Reading an antibody interface with PRTRC system protein C

The target was PRTRC system protein C from Pseudomonadota. Its site comprised a proline-rich loop, Leu19 to Met25, and a helical stretch from Asp29 to Ile37, followed by Tyr38.

Target sequence: MAIIIKETPRRYRYNGIELPAPPGMSPRDVRDLHSAIYPELISADIVVADELVNGAQEITFRRAVGTKGRI

The binder was an antibody Fv, with its heavy chain (HC) and light chain (LC) each numbered sequentially. Residues without a chain label belong to the target.

Starting design: VH: EVQLVESGGGLIQPGGSLRLSCSASEFTRGINFMTWVRQAPGKGLEWVSIIYNETFINYADSVKGRFSISRDDSRNTLYLQMNSLRAEDTAVYYCARLRARMGSGQLSLTFGIWGQGTMVTVSS VL: QSALTQPPSASGSPGQSVTISCTGTRSDEGTSNPFSWYQQHPGKAPKLIISENNKRPSGVPARFSGSKSGNRASLTVSGLQTEDEADYYCSSFALSLFSWVFGTGTKVTVL

Backbone model:
């Protein structure tokens, strides 16, 4: 007997723009894939929303800013 | 410029196994998808398998459960383990590196760099 | 996976234009999947000549152009030259399946 597990769809965003992603690719690998166009994503934070939006898990890539010294 | 060279082709009987290799001049620059595409004699192209890394792999339905793709990035080498070979697996096998483009909400993955192929003949 | 439909052959004299169609199934109708085109000379590996429906990679002559309307893609070779005699394959990438389908192939003959 096969067990069917529902998969929650994921949507990726960066700077308000939705980024396409292969189904089943991990969020880290999706970030790595898009770093070919947005090099700053290599070190970006991966922020997973607490709530579904329209039935999908929202994942946002956020630049790590403000961790450098101030002057 | 990436260069790809396939090896490991040959004559094998139905039910046999064969392992193909693809040596790349480099694996780590740019988009890192590697693929196998095959072409039966006198026929068209058929996508076989793709690997991004050990946790992201896909296969065409015609080979699923019989073929296994893998890569060794330290050796810049792509592999295709072919088991339970059938006559219909007879083909030139190309390795290829994908070319990725993104725009307008679309992901375009195309076969940008090809090796010259290695011939696999499955015959009794 | 269904192959994309192409005419089996096309021909033209040097300097003329040849257009090759590539049509998806009705299940592909209205899809936004991008099309690509490959040229293959006898005994050689395929070469990417059109990506993203109508983009030429570096080094591909300007006489090659592509277009898409709905589930139909077209490759046009204008100013046909003898070295354009080859097999041509379209391909579609389906992100939802993470898989590719190639067309049935078109042999272009230069008369």
């Amino acid at each position: 007997m096969a067990i069917i597990i529902k998969e929650t769809p994921r949507r990726y965003r960066y700077n308000g723009i939705e980024l396409p992603a292969p189904p089943g690719m991990s969020p880290r690998d999706v970030r790595d894939l898009h770093s070919a166009i947005y090099p700053e994503l290599i070190s970006a934070d991966i922020v997973v929303a607490d709530e579904l939006v329209n039935g999908a898990q929202e994942i946002t890539f956020r630049r790590a800013v403000g961790t450098k010294g101030r002057i | 410029e990436v260069q790809l060279v396939e090896s490991g082709g040959g004559l094998i009987q139905p039910g046999g196994s064969l392992r193909l290799s693809c040596s790349a001049s480099e694996f780590t620059r740019g988009i890192n998808f590697m693929t196998w595409v095959r072409q039966a004699p006198g026929k068209g192209l058929e996508w076989v398998s793709i690997i991004y890394n050990e946790t992201f792999i896909n296969y065409a339905d015609s080979v699923k459960g019989r073929f296994s793709i893998s890569r060794d990035d330290s050796r810049n080498t792509l592999y295709l383990q072919m088991n339970s070979l059938r006559a219909e697996d007879t083909a030139v096998y190309y390795c290829a590196r994908l070319r990725a483009r993104m725009g307008s909400g679309q992901l375009s993955l195309t076969f940008g760099i090809w090796g010259q192929g290695t011939m696999v003949t499955v015959s009794s | 996976q269904s192959a994309l439909t192409q005419p089996p052959s096309a021909s033209g004299s040097p300097g003329q234009s040849v257009t090759i169609s590539c049509t998806g199934t009705r299940s592909d109708e209205g899809t936004s999947n991008p099309f690509s085109w490959y040229q293959q000379h006898p005994g050689k590996a395929p070469k990417l000549i059109i990506s993203e429906n109508n983009k030429r990679p570096s080094g591909v002559p300007a006489r090659f152009s592509g277009s898409k309307s709905g589930n139909r893609a077209s490759l046009t070779v204008s100013g046909l030259q003898t070295e354009d005699e080859a097999d041509y394959y379209c391909s579609s990438f389906a992100l939802s399946l993470f898989s590719w389908v190639f067309g049935t192939g078109t042999k272009v003959t230069v008369l």

All structures and binding outcomes were computed, not measured. Each step mutated the best design so far, the reference, and was compared with it.

Step 1 was HC Phe56→Asn + HC Leu107→Pro. The CDR-H2 phenylalanine had rested on Pro22, Gly24 and Met25, and the CDR-H3 leucine on Pro20. Basically, the pair pushed predicted binding downward. No reliable pose emerged, perhaps because both mutations removed nonpolar surface facing the loop.

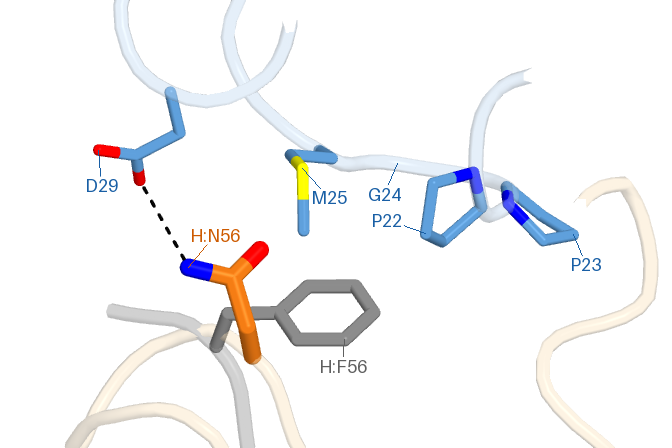
HC Phe56→Asn near Pro22, Gly24 and Met25, with the old side chain gray, the new one orange and target residues blue. These views use one predicted model apiece and draw its polar contacts as dashes; only those that persist from model to model count as bonds in the text.

Step 2 combined HC Tyr52→Trp + HC Leu107→Pro. The CDR-H2 tyrosine had lain against Met25 and Asp29, and the leucine against Pro20. The mutations made predicted binding weaker. The pose was again uncertain, and the proline, shared with step 1, was a possible cause.

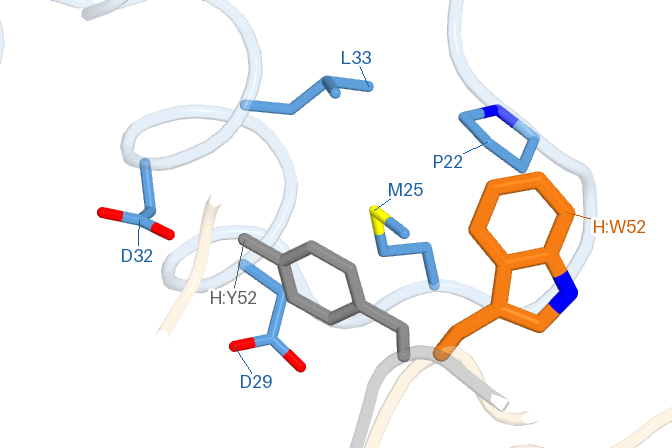
HC Tyr52→Trp near Met25 and Asp29, overlaid on the earlier pose.

Step 3, HC Phe56→Tyr, added a hydroxyl to the ring covering Pro22, Gly24 and Met25. This binder was a stronger predicted hit and became the reference. Tyrosine kept those contacts, reached Pro23 and hydrogen-bonded to its backbone. It probably suited a loop offering both nonpolar rings and exposed backbone carbonyls.

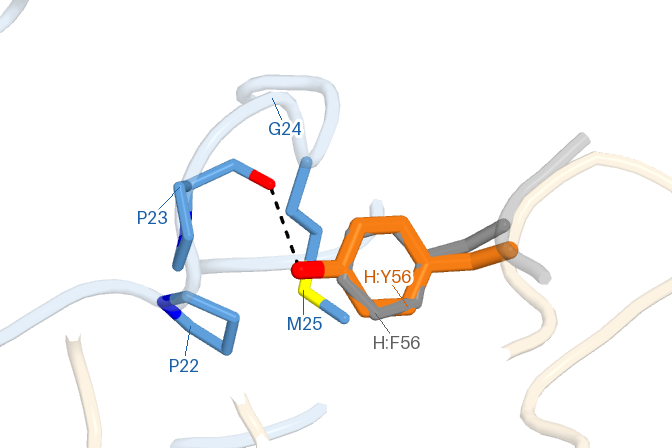
HC Phe56→Tyr beside Pro22, Pro23, Gly24 and Met25.

Step 4, HC Leu109→Ala, shortened a CDR-H3 residue that only grazed Leu33. With it, the binder was expected to grip the target far worse. No dependable pose remained. So faint a contact hardly explained the loss, and the leucine may instead have braced CDR-H3.

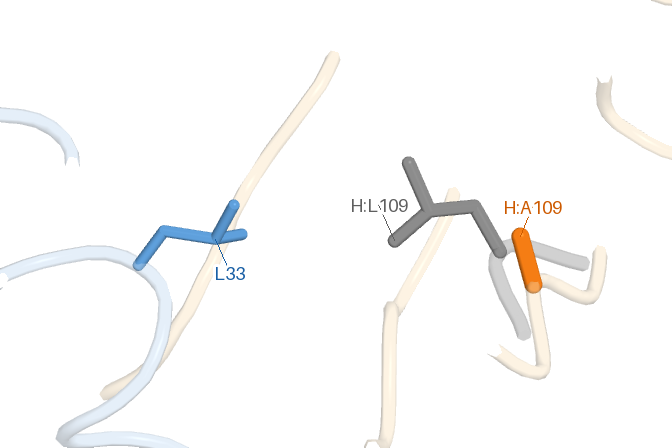
HC Leu109→Ala near Leu33, overlaid on the earlier pose.

Step 5 paired HC Phe33→Trp + LC Ser96→Asp. The CDR-H1 phenylalanine had met Met25 and Leu33, while the CDR-L3 serine brushed Pro23. Predicted binding held, and the reference stayed. Both new residues kept the same partners, so the larger ring apparently added little, while HC Tyr52 lost its packing on Met25 and HC Tyr56 on Pro23.

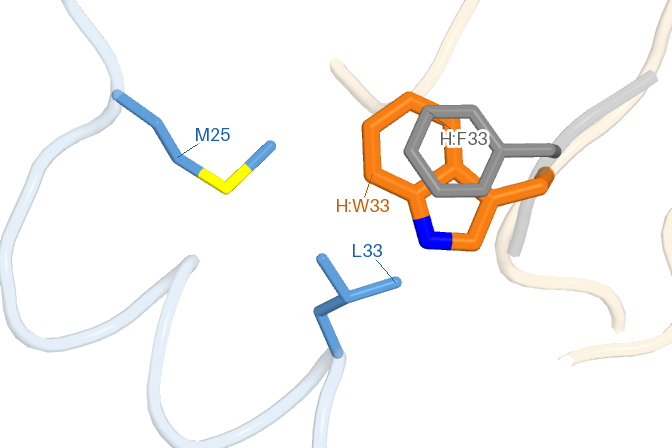
HC Phe33→Trp beside Met25 and Leu33.

Step 6 was HC Gly30→Arg + LC Leu95→Val. The glycine had no lasting contact, whereas the CDR-L3 leucine spanned Pro20, Ala21 and Pro22. When these were introduced, the modelled complex was weaker. Arginine reached Ala36, but valine kept only Pro22, suggesting it was too short to cover the loop.

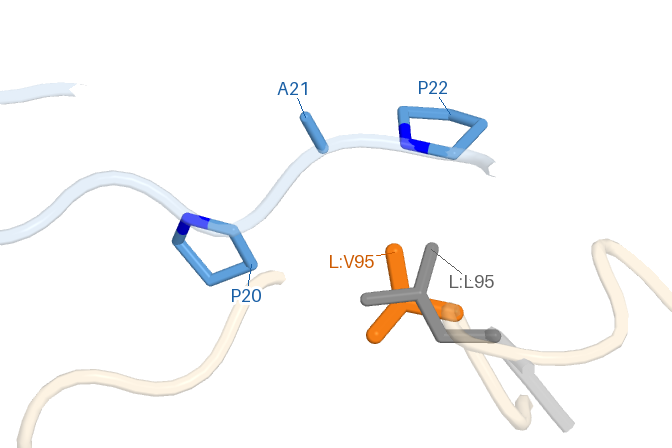
LC Leu95→Val beside Pro20, Ala21 and Pro22.

Step 7, HC Tyr56→Arg + LC Leu95→Arg, replaced two residues that together covered Pro20 through Met25. Basically, this pushed predicted binding sharply downward. The binder found no trustworthy pose, plausibly because this uncharged loop offered nothing to offset burying two positive charges.

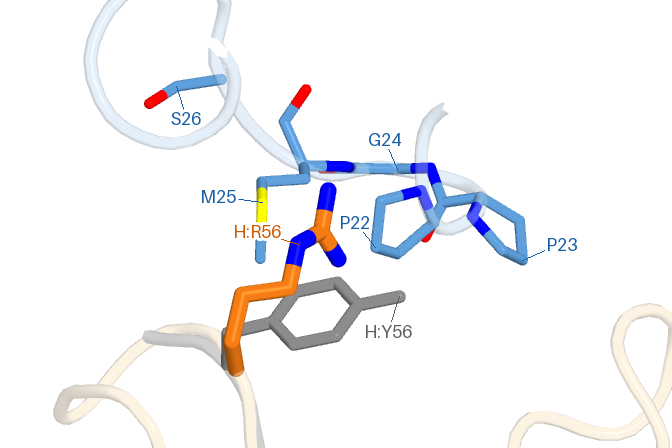
HC Tyr56→Arg near Pro22 through Ser26, overlaid on the earlier pose.

Step 8 joined LC Leu95→Phe + LC Phe98→Tyr in CDR-L3. The leucine had covered Pro20 to Pro22, and the phenylalanine had touched Pro22. The pair made predicted binding weaker. Without a credible pose, contacts could not explain why.

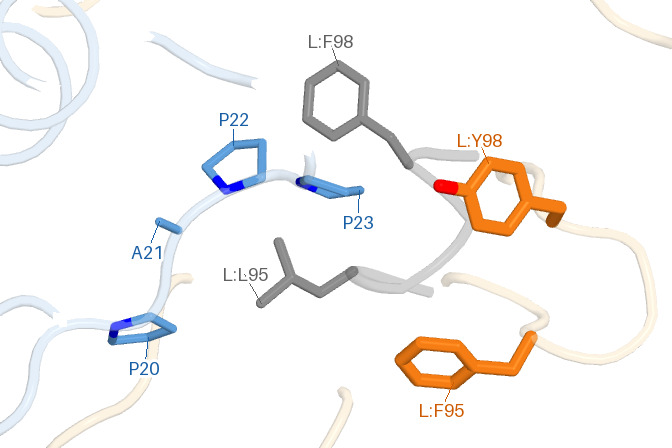
LC Leu95→Phe + LC Phe98→Tyr near Pro20 through Pro23, overlaid on the earlier pose.

Step 9 was HC Tyr52→Phe + HC Arg101→Gly. The tyrosine had touched Met25 and Asp29, hydrogen-bonding to the latter's backbone, while the CDR-H3 arginine skimmed Ile37. This binder was a stronger predicted hit, and both mutations were carried forward.

HC Phe52 lay against Met25, Asp32 and Leu33, and the glycine still skimmed Ile37. HC Asn53 gained a hydrogen bond to Asp32, HC Ile31 reached Ile42, and HC Phe33 traded Met25 for Ala36. HC Tyr56 lost Pro22 and its bond to Pro23. The binder seemed to settle further onto the helix, though neither mutation could be credited alone.

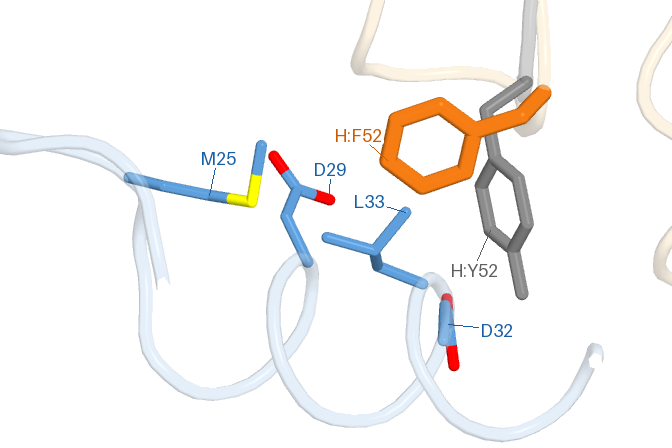
HC Tyr52→Phe near Met25, Asp32 and Leu33, with the old binder overlaid on the new pose.

Step 10 combined HC Phe33→Tyr + LC Leu95→Trp. The phenylalanine had touched Leu33 and Ala36, and the leucine Pro20 to Pro22. The binder was expected to grip about the same, so the reference stood. Tryptophan kept the loop contacts and added Leu33 and His34, showing room for a large ring. Losses may have offset this: tyrosine gave up Ala36, and HC Asn53 its bond to Asp32.

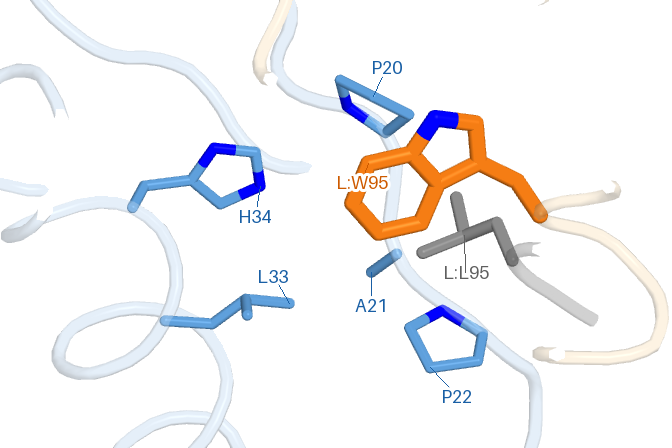
LC Leu95→Trp beside Pro20 through Pro22, Leu33 and His34.

Step 11, HC Leu107→Asn + LC Leu95→His, replaced the leucines lying on Leu33 and on Pro20 to Pro22, respectively. Predicted binding worsened greatly. No convincing pose formed, probably because polar side chains now faced two hydrophobic patches.

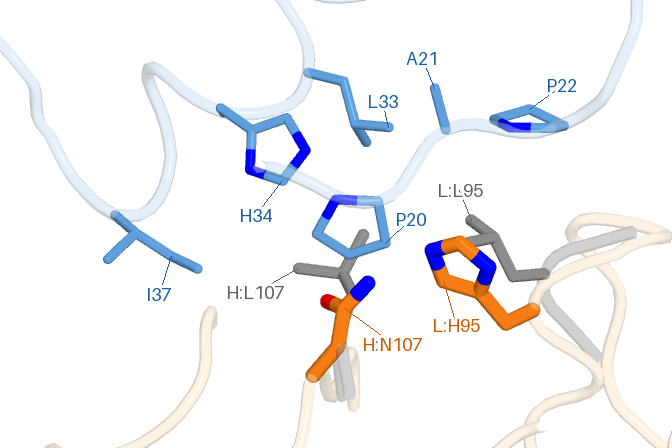
LC Leu95→His + HC Leu107→Asn near Pro20 through Pro22 and Leu33, overlaid on the earlier pose.

Step 12 made HC Ala100→Gly + HC Gly105→Asp in CDR-H3. The alanine had nestled against Ala36 and Ile37, and the glycine had grazed Pro20. When these were introduced, the modelled complex was much weaker. Its pose was unresolved, and either the lost methyl group or an altered loop shape could have been responsible.

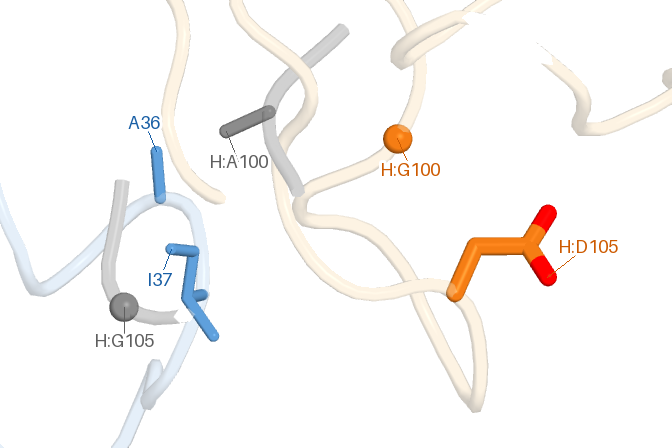
HC Ala100→Gly + HC Gly105→Asp with Ala36 and Ile37, overlaid on the earlier pose.

Step 13 was HC Phe52→Arg + LC Leu95→Gln. The ring had contacted Met25, Asp32 and Leu33, and the leucine Pro20 to Pro22. Basically, the pair pushed predicted binding downward. The pose shifted, with arginine forming salt bridges to Asp29 and Asp32 and glutamine hydrogen-bonding to the Ala21 backbone. These exposed polar links apparently did not repay the lost packing.

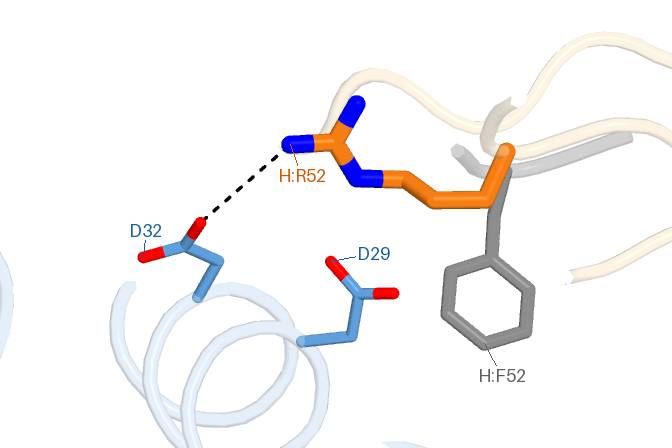
HC Phe52→Arg near Asp29 and Asp32, with the old binder overlaid on the new pose.

Step 14, HC Phe52→Met + LC Leu95→Arg, revisited the same two residues, on the helix and loop respectively. It made predicted binding far weaker. Methionine packed against Met25, Asp29 and Leu33, but arginine merely brushed Pro22. Uncovering the loop seemed the likelier cause, consistent with step 7.

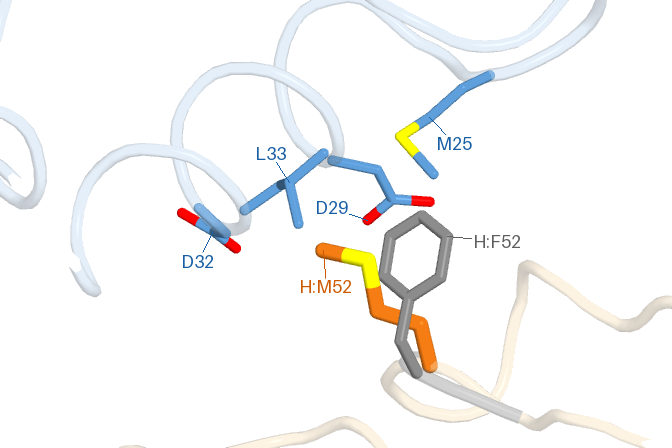
HC Phe52→Met near Met25, Asp29 and Leu33, with the old binder overlaid on the new pose.

Step 15 paired HC Thr55→Pro + HC Leu107→Val. The CDR-H2 threonine had hydrogen-bonded to Asp29, and the leucine had rested on Leu33. This binder was a far weaker predicted hit. Proline lost the bond, while valine left Leu33 and only grazed Pro20, His34 and Ile37. Both losses may have contributed.

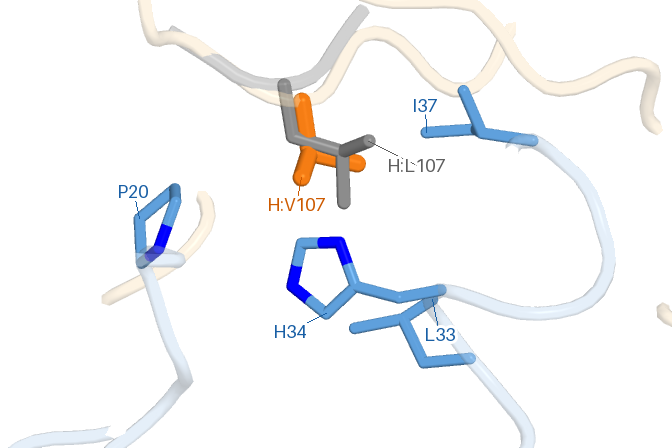
HC Leu107→Val near Pro20, Leu33, His34 and Ile37.

Step 16 was HC Phe33→Leu + LC Ser32→Asp. The phenylalanine had touched Leu33 and Ala36, and the CDR-L1 serine had no consistent partner. With these, the binder was expected to grip better, and it became the reference.

HC Leu33 touched only the target's Leu33, and the aspartate made no lasting contact. HC Tyr56 regained its Pro23 bond, HC Phe52 reached Asp29, and LC Phe98 met Pro22. HC Asn53 lost its bond to Asp32, and HC Thr55 its bond to Asp29, so that bond appeared dispensable. The smaller side chain may have let the loop seat better, but the mutations were never separated.

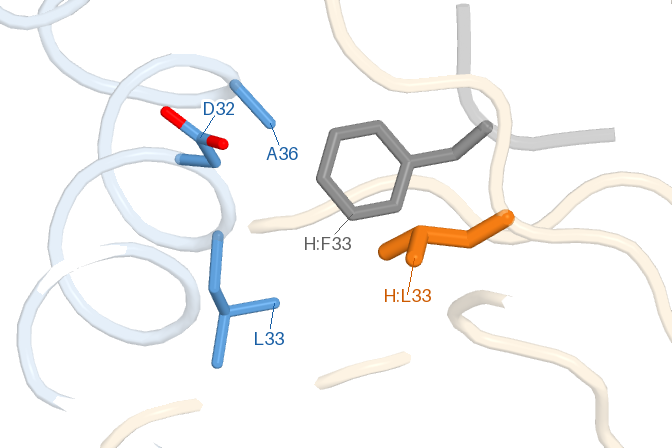
HC Phe33→Leu near Asp32, Leu33 and Ala36.

Step 17 combined HC Asn58→Ser + HC Ala100→Leu. The CDR-H2 asparagine had no regular contact, and the alanine sat against Ala36 and Ile37. Predicted binding worsened. Serine found no partner either, while leucine kept both contacts and added Leu33. Contacts alone did not explain the decline, though crowding was possible.

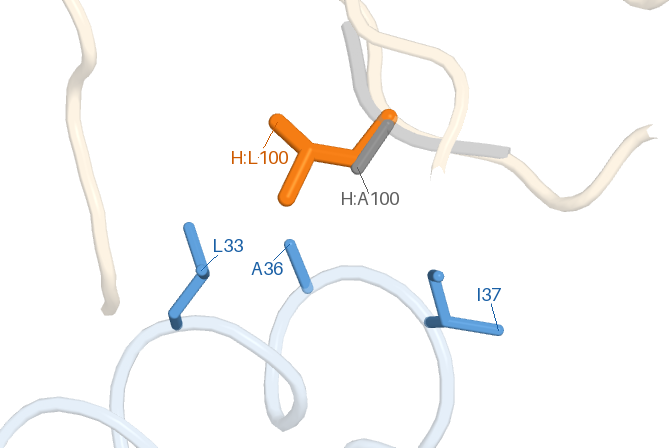
HC Ala100→Leu beside Leu33, Ala36 and Ile37.

The best design was therefore that of step 16, carrying HC Phe33→Leu + HC Tyr52→Phe + HC Phe56→Tyr + HC Arg101→Gly + LC Ser32→Asp. It was predicted to bind far better than the starting design, with moderate confidence in its interface.

Final design: VH: EVQLVESGGGLIQPGGSLRLSCSASEFTRGINLMTWVRQAPGKGLEWVSIIFNETYINYADSVKGRFSISRDDSRNTLYLQMNSLRAEDTAVYYCARLRAGMGSGQLSLTFGIWGQGTMVTVSS VL: QSALTQPPSASGSPGQSVTISCTGTRSDEGTDNPFSWYQQHPGKAPKLIISENNKRPSGVPARFSGSKSGNRASLTVSGLQTEDEADYYCSSFALSLFSWVFGTGTKVTVL

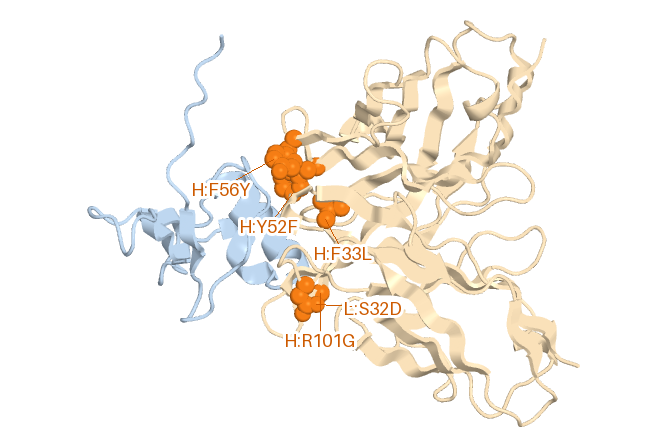
The final complex, with the target pale blue, the binder pale orange and side chains differing from the start as orange spheres.

Overall, the predictions favored nonpolar coverage of both loop and helix. On the loop, they favored LC Leu95 across Pro20 to Pro22, with tryptophan apparently tolerated, and LC Phe98 on Pro22. HC Tyr56, able to pack and bond to the Pro23 backbone, was the only gain traced to a single mutation.

Toward the helix, they favored HC Phe52 between Met25 and Leu33, leucines at HC positions 33 and 107 against the target's Leu33, and a small HC Ala100 against Ala36 and Ile37. HC Met102 linked Pro20 with Ile37, HC Ile31 touched Asp32, and HC Asn53 hydrogen-bonded to Asp29.

The predictions disfavored shortening HC Leu109. With less certainty, since these mutations came in pairs, they also disfavored short or strongly polar residues at LC position 95 and HC positions 56 and 107, and trading hydrophobic packing for salt bridges.